# Reading a minibinder's interface with a HIT domain-containing protein

The starting design is an 87-residue helical minibinder that lays its helices 2 and 5 against a helix of the target, a HIT domain-containing protein from Streptomycetaceae.

Target sequence: MARTWADSWEAEWAGEGCAKCAQGRPDEDEWGVRWYADSFADAYLLKRPASPGYSVVVFRGRHVPDPALFTDAEFTGYWSAVRTVGAAIHRVYAPAQINYQCMNNSVAHVHTHVLPRYLDDSGPRTMLPDQAFAGAHSLAPAELLAQLARLKAALR

Starting design: SRRVTEKALDKLNEASDEKQKLFLQALAIALKDAGSPDALAAKDDIDAFLAKPKEERDYVAFIRRLARKYESDEIYDLMHYMLMGDQ

Here is the predicted structure of the unmutated complex.
Amino acid sequence: MARTWADSWEAEWAGEGCAKCAQGRPDEDEWGVRWYADSFADAYLLKRPASPGYSVVVFRGRHVPDPALFTDAEFTGYWSAVRTVGAAIHRVYAPAQINYQCMNNSVAHVHTHVLPRYLDDSGPRTMLPDQAFAGAHSLAPAELLAQLARLKAALR
Amino acid sequence: SRRVTEKALDKLNEASDEKQKLFLQALAIALKDAGSPDALAAKDDIDAFLAKPKEERDYVAFIRRLARKYESDEIYDLMHYMLMGDQ
């Protein structure tokens, strides 16, 4: 079922019913397991990643729907966290590139998809196609634990 | 610290056999991906341990032997994060 902008966007943008605010700062949710945290952000490795290492960085502290609305401290803190996450992902997965996608369309709360790209992936030189996300499978439990440990070790 | 803490070993010892096996399987995967000679040797040791009958597996004793056999920050860090999880 296609969503429209008119259906509740203004309320969600203002923070009403914000799922990211409501969840607090969990170690794990339905979608991912946290492997990085600081004063401004949590980062989660996705359980069903469209590409190896796919993580999401979530802004924490208050509801902010657009990074243009950050204070200077929030701006610096949030993007420093994104940089730290990307660097660890480079060390663990050695991707050909990382796409950083801060869209905030499905949930009006600042978050950034940290999407590693590989030379043999299904979207060479363009966006990773929707089929890669739709076709993603759950990591086996042992594989998930192994990747979390490697990411945490790489945070040095 | 480069040591696997007694607290982490106690948590592992209290876990079910299925969880203990899972942690070692995950460690073997991480060691294979790390790929250094000591990491690969440690992976082989884990595979050999897991090939034993369930009643012959003393996971805490094995982890202590593995930690003593290898003097590698890489292996210690992986064991630490695998056993302790996220604080």

From binder helix 2, L22, A26, I29 and A30 cover target P141, A142, E143, L145, A146 and R150, while binder D33 forms a salt bridge with R150. From helix 5, L78, Y81 and M82 gather around target A149, and the binder's tail reaches target R34 and K152 through D86.

All structures and binding outcomes here are computed predictions, not measurements. Each candidate is compared with the parent sequence, the best design so far, and its mutations are kept only if it improves on it.

## 1. Q25W/Y81I

Problem: How does the binder respond to Q25W/Y81I?

Solution: Predicted affinity falls sharply. In the parent, binder Q25 only grazes target A142, while Y81 lies against target A149, K152 and A153. The candidate has no reliable pose. Added bulk at 25 or the missing ring at 81 could be responsible.

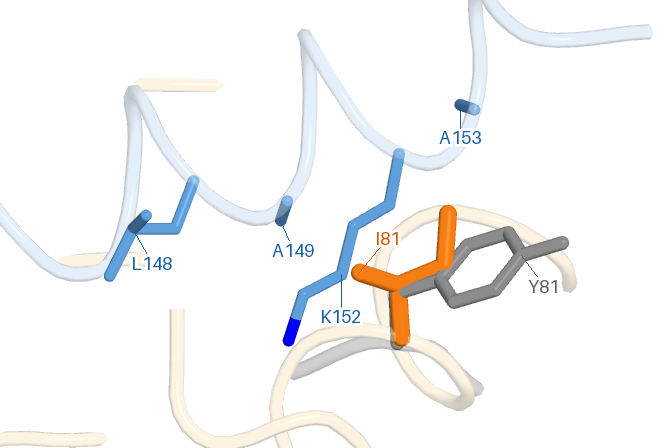
Y81I (old side chain gray, new orange) is overlaid on the parent pose beside target L148, A149, K152 and A153 (blue). Dashes in these pictures mark polar contacts in a single prediction; the description keeps to bonds found in a majority of the models.

## 2. L22I/F23L

Problem: What does L22I/F23L do in helix 2?

Solution: The candidate is predicted to bind more weakly. Binder I22 keeps target P141 and A142 but loses L145, which L23 only brushes, whereas F23 had no steady contact. Thinner hydrophobic cover of L145 may outweigh a new salt bridge between binder D77 and target R156.

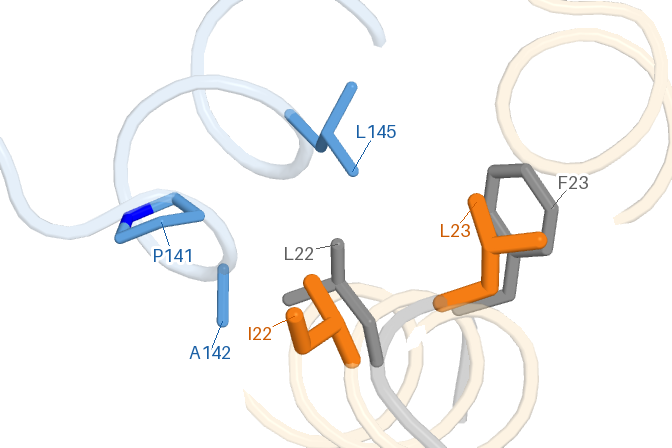
L22I/F23L appears with target P141, A142 and L145.

## 3. I29K

Problem: What follows from I29K?

Solution: Predicted affinity falls steeply. Binder I29 rests on target A142, E143 and A146, but with lysine the complex cannot be placed confidently. Although acidic E143 is close, this spot probably needs nonpolar packing more than an opposite charge.

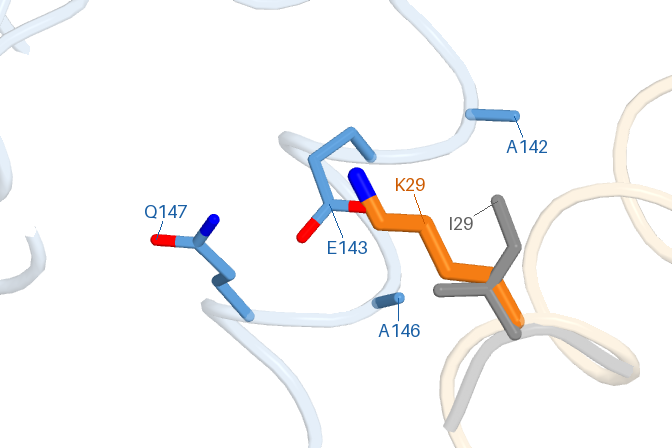
I29K is overlaid on the parent pose near target A142, E143, A146 and Q147.

## 4. L22I/A26I

Problem: How does L22I/A26I fare?

Solution: It is predicted to bind far more weakly, with no dependable pose. Binder A26 sits against target A142, L145 and A146. L22I accompanies a milder loss in candidate 2, suggesting that isoleucine at 26 adds crowding where a methyl group fits.

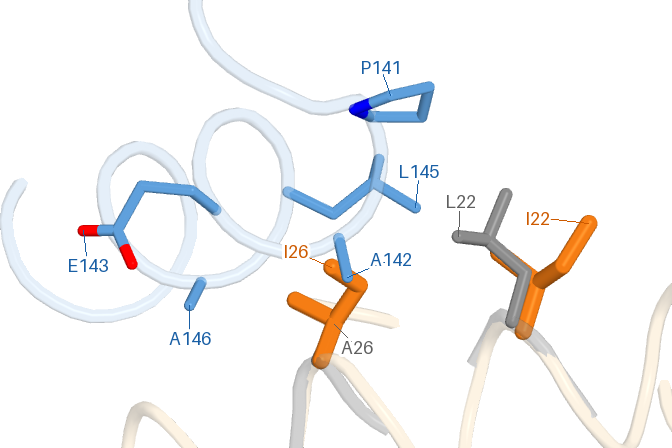
L22I/A26I is overlaid on the parent pose with target P141, A142, E143, L145 and A146.

## 5. D33N

Problem: What happens when D33N swaps an acid for an amide?

Solution: Predicted affinity falls a long way, and the pose becomes uncertain. Binder D33 pairs with target R150 while lying near like-charged E143. Asparagine has a similar shape but no charge, so the salt bridge appears to be worth more than the repulsion costs.

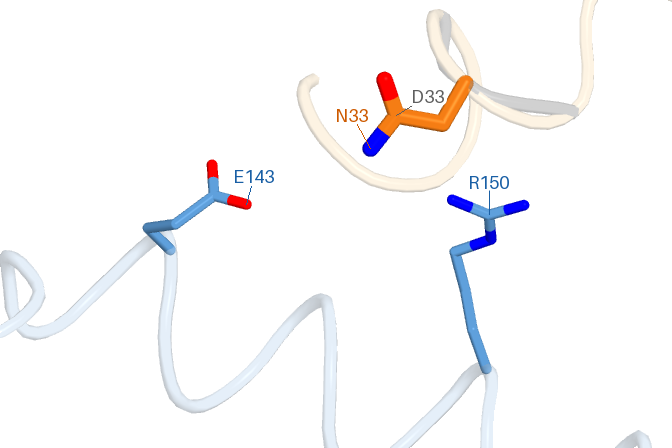
D33N is overlaid on the parent pose beside target E143 and R150.

## 6. M82I/D86N

Problem: What is the effect of M82I/D86N near the C-terminus?

Solution: Predicted affinity rises greatly, making this the new parent. Binder I82 touches target A149, as methionine did. N86 gives up the aspartate's salt bridge with target R34 and contact with K152, but escapes repulsion from D27 and settles against L145. That relief, or a less flexible side chain at 82, may explain the gain; neither mutation is tested alone.

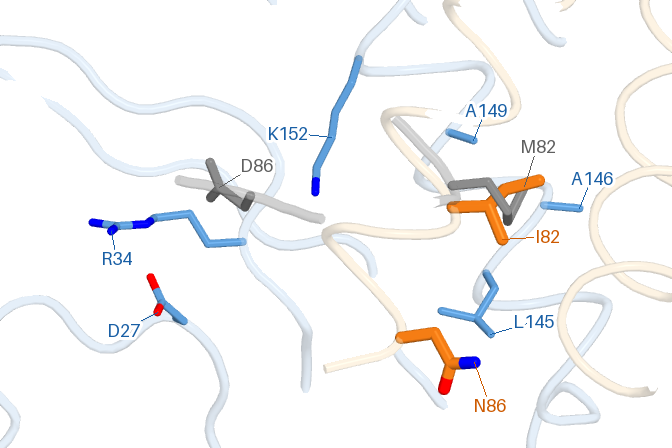
M82I/D86N appears with target D27, R34, L145, A146, A149 and K152.

## 7. L22V/A34N

Problem: Where does L22V/A34N lead?

Solution: The binder is predicted to bind much more weakly, and its placement is unclear. Valine may be too short to span target P141, A142 and L145 as leucine does. Binder A34 only skims target R150, but its replacement could contribute too.

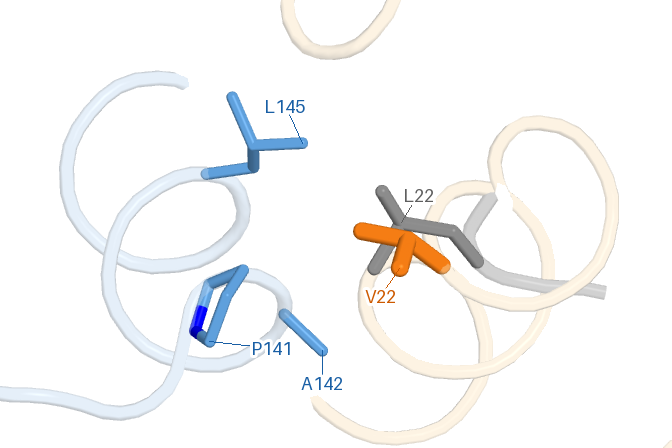
L22V appears with target P141, A142 and L145.

## 8. Q25K/D33E

Problem: What comes of Q25K/D33E?

Solution: There is a large fall in predicted affinity, and no trustworthy pose. Glutamate keeps the charge of binder D33, but its extra length may misalign the bridge to target R150. Lysine at binder position 25, beside target A142, could equally be the cause.

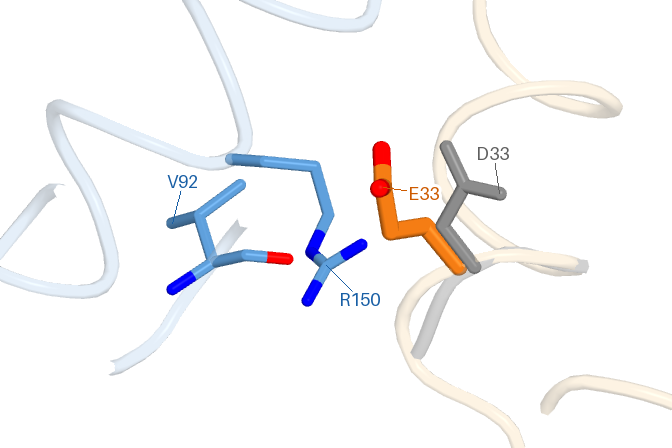
D33E is overlaid on the parent pose near target V92 and R150.

## 9. A26F/I29T

Problem: How does helix 2 take A26F/I29T?

Solution: Predicted affinity falls heavily, with the binding mode unresolved. A ring at binder 26 probably crowds target A142 and L145, while threonine at 29 offers less nonpolar surface to A142 and A146. Their effects cannot be separated.

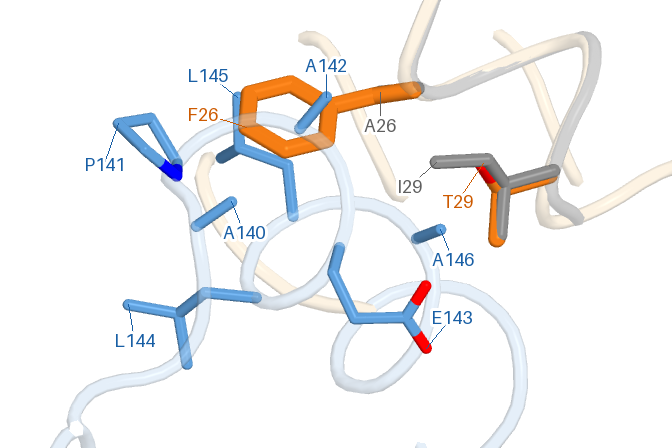
A26F/I29T is overlaid on the parent pose along target A140 through A146.

## 10. K21E/L83I

Problem: What does K21E/L83I bring?

Solution: This candidate is predicted to bind more tightly and becomes the parent. Neither binder position steadily touches the target, before or after, so contacts do not explain the gain. An effect on overall charge or helix packing is possible.

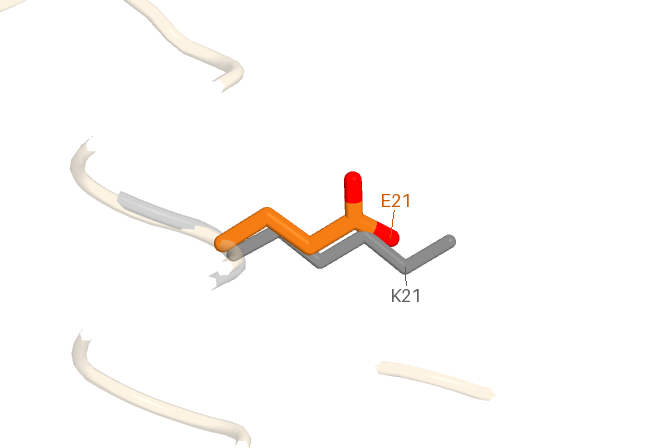
K21E is shown, with no target residue close enough to draw.

## 11. Q25N/D33I

Problem: How does Q25N/D33I compare with the parent?

Solution: It is predicted to bind far more weakly, and no convincing pose emerges. Isoleucine at binder 33 cannot form a salt bridge with target R150. That fits the loss with D33N, although shortening binder Q25 near target A142 may also matter.

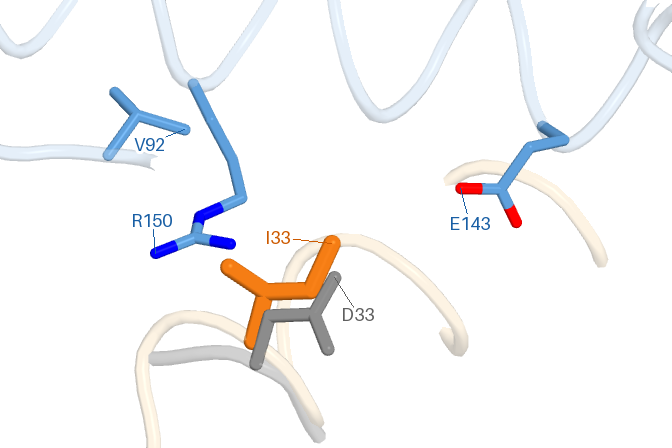
D33I is overlaid on the parent pose near target V92, E143 and R150.

## 12. I82A

Problem: What does I82A do in helix 5?

Solution: Predicted affinity falls sharply, leaving the pose in doubt. Both methionine and isoleucine at binder 82 reach target A149. Alanine probably leaves a gap against that small residue.

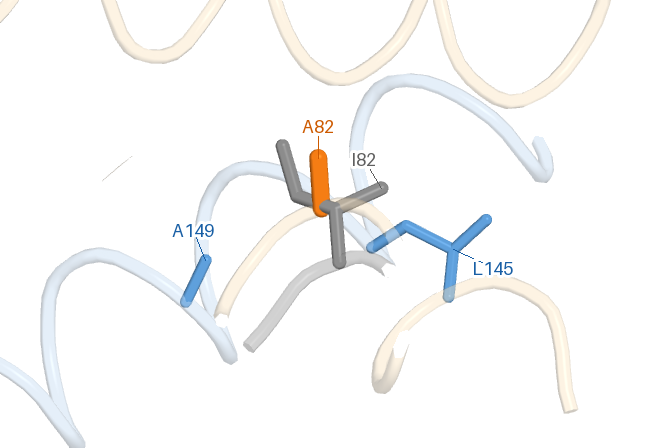
I82A is overlaid on the parent pose beside target L145 and A149.

## 13. R65E

Problem: What follows when R65E reverses a charge in helix 4?

Solution: Predicted affinity rises, and the mutation is carried forward. Binder position 65 has no steady target contact in either form, but the tail shifts. Binder N86 leaves target L145 and hydrogen-bonds to D27 and the backbone of R34, while the binder's G85 backbone bonds to target K152. These bonds may account for the gain, though their link to R65E is unclear.

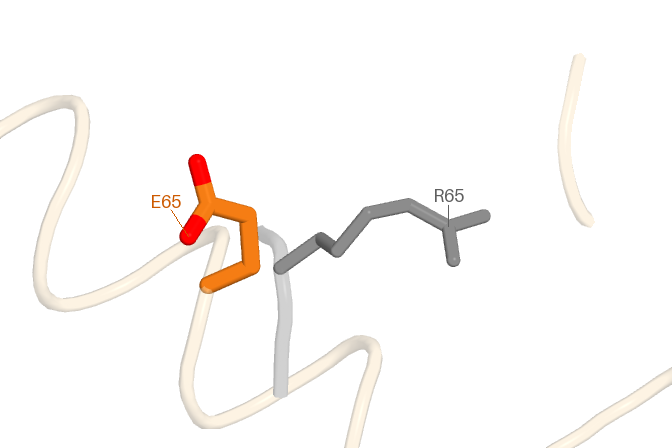
R65E is shown, with no target residue near enough to draw.

## 14. Y81A

Problem: How does the design respond to Y81A?

Solution: It is predicted to bind much more weakly. Binder A81 keeps target A149 but no longer reaches K152 or A153. The tail also loses its hydrogen bonds to target D27, R34 and K152, with N86 returning to L145. The ring seems both to cover the target helix and to support the tail.

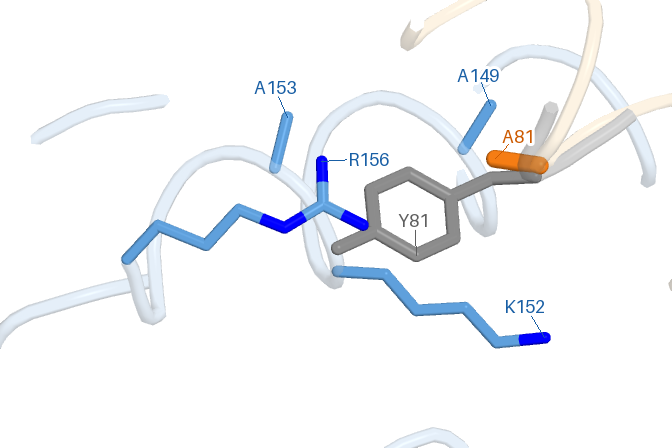
Y81A appears with target A149, K152, A153 and R156.

## 15. A30D

Problem: What is the result of A30D?

Solution: Predicted affinity falls steeply, and the model finds no secure placement. Binder A30 nestles against target A146 and R150. Aspartate could in principle pair with arginine, but here it probably forces a charge into a tight space.

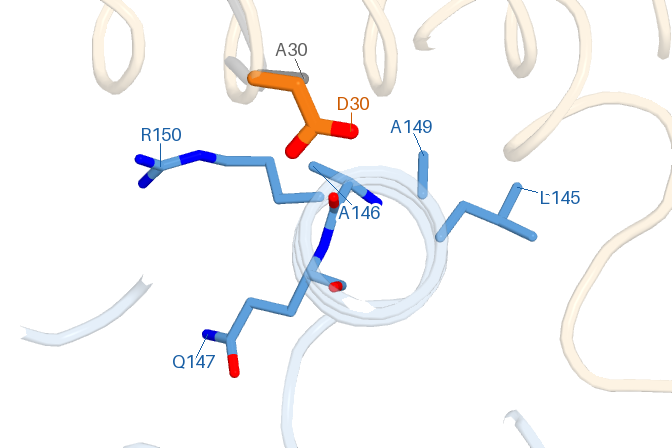
A30D is overlaid on the parent pose near target L145, A146, Q147, A149 and R150.

## 16. Y81L

Problem: What changes with Y81L?

Solution: The candidate is predicted to bind more weakly, though the loss is smaller than with alanine. Binder L81 retains target A149, K152 and A153 and adds R156. However, binder L78 loses target R150, G85 loses its bond to K152, and N86 touches L145 again. Leucine apparently replaces the ring's coverage without preserving the surrounding fit.

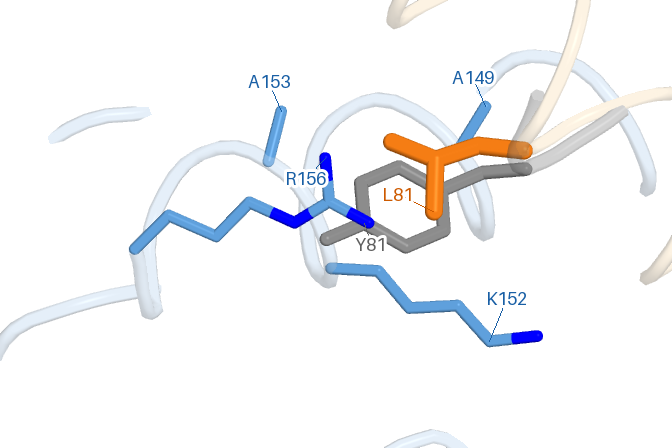
Y81L appears with target A149, K152, A153 and R156.

## What this target wants

The best design is candidate 13, which carries K21E/R65E/M82I/L83I/D86N and is predicted to bind far more tightly than the start.

Final design: SRRVTEKALDKLNEASDEKQELFLQALAIALKDAGSPDALAAKDDIDAFLAKPKEERDYVAFIRELARKYESDEIYDLMHYIIMGNQ

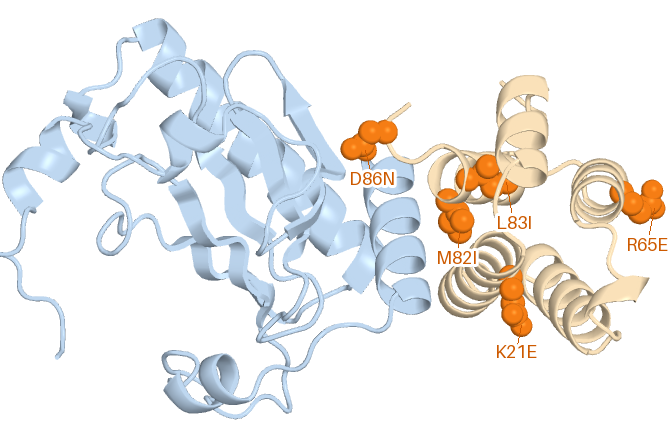
The final complex shows the target in pale blue, the binder in pale orange and the mutated side chains as orange spheres.

The predictions favor a close, mostly nonpolar fit along the target helix from P141 to A153. On binder helix 2, that means leucine at 22, small alanines at 26 and 30, hydrophobic isoleucine at 29, and aspartate at 33 to pair with target R150. On helix 5, L78, aromatic Y81 and a sizeable hydrophobic residue such as I82 surround target A149. In the tail, a neutral N86 can hydrogen-bond to target D27, R34 and K152. Away from the interface, E65 is favored, as is E21 together with I83.

The models argue against charge at 29 or 30, neutralizing 33, shrinking 82 and removing the ring at 81. Bulk at 26 and beta-branched residues at 22 also look unfavorable, although that evidence comes only from paired mutations.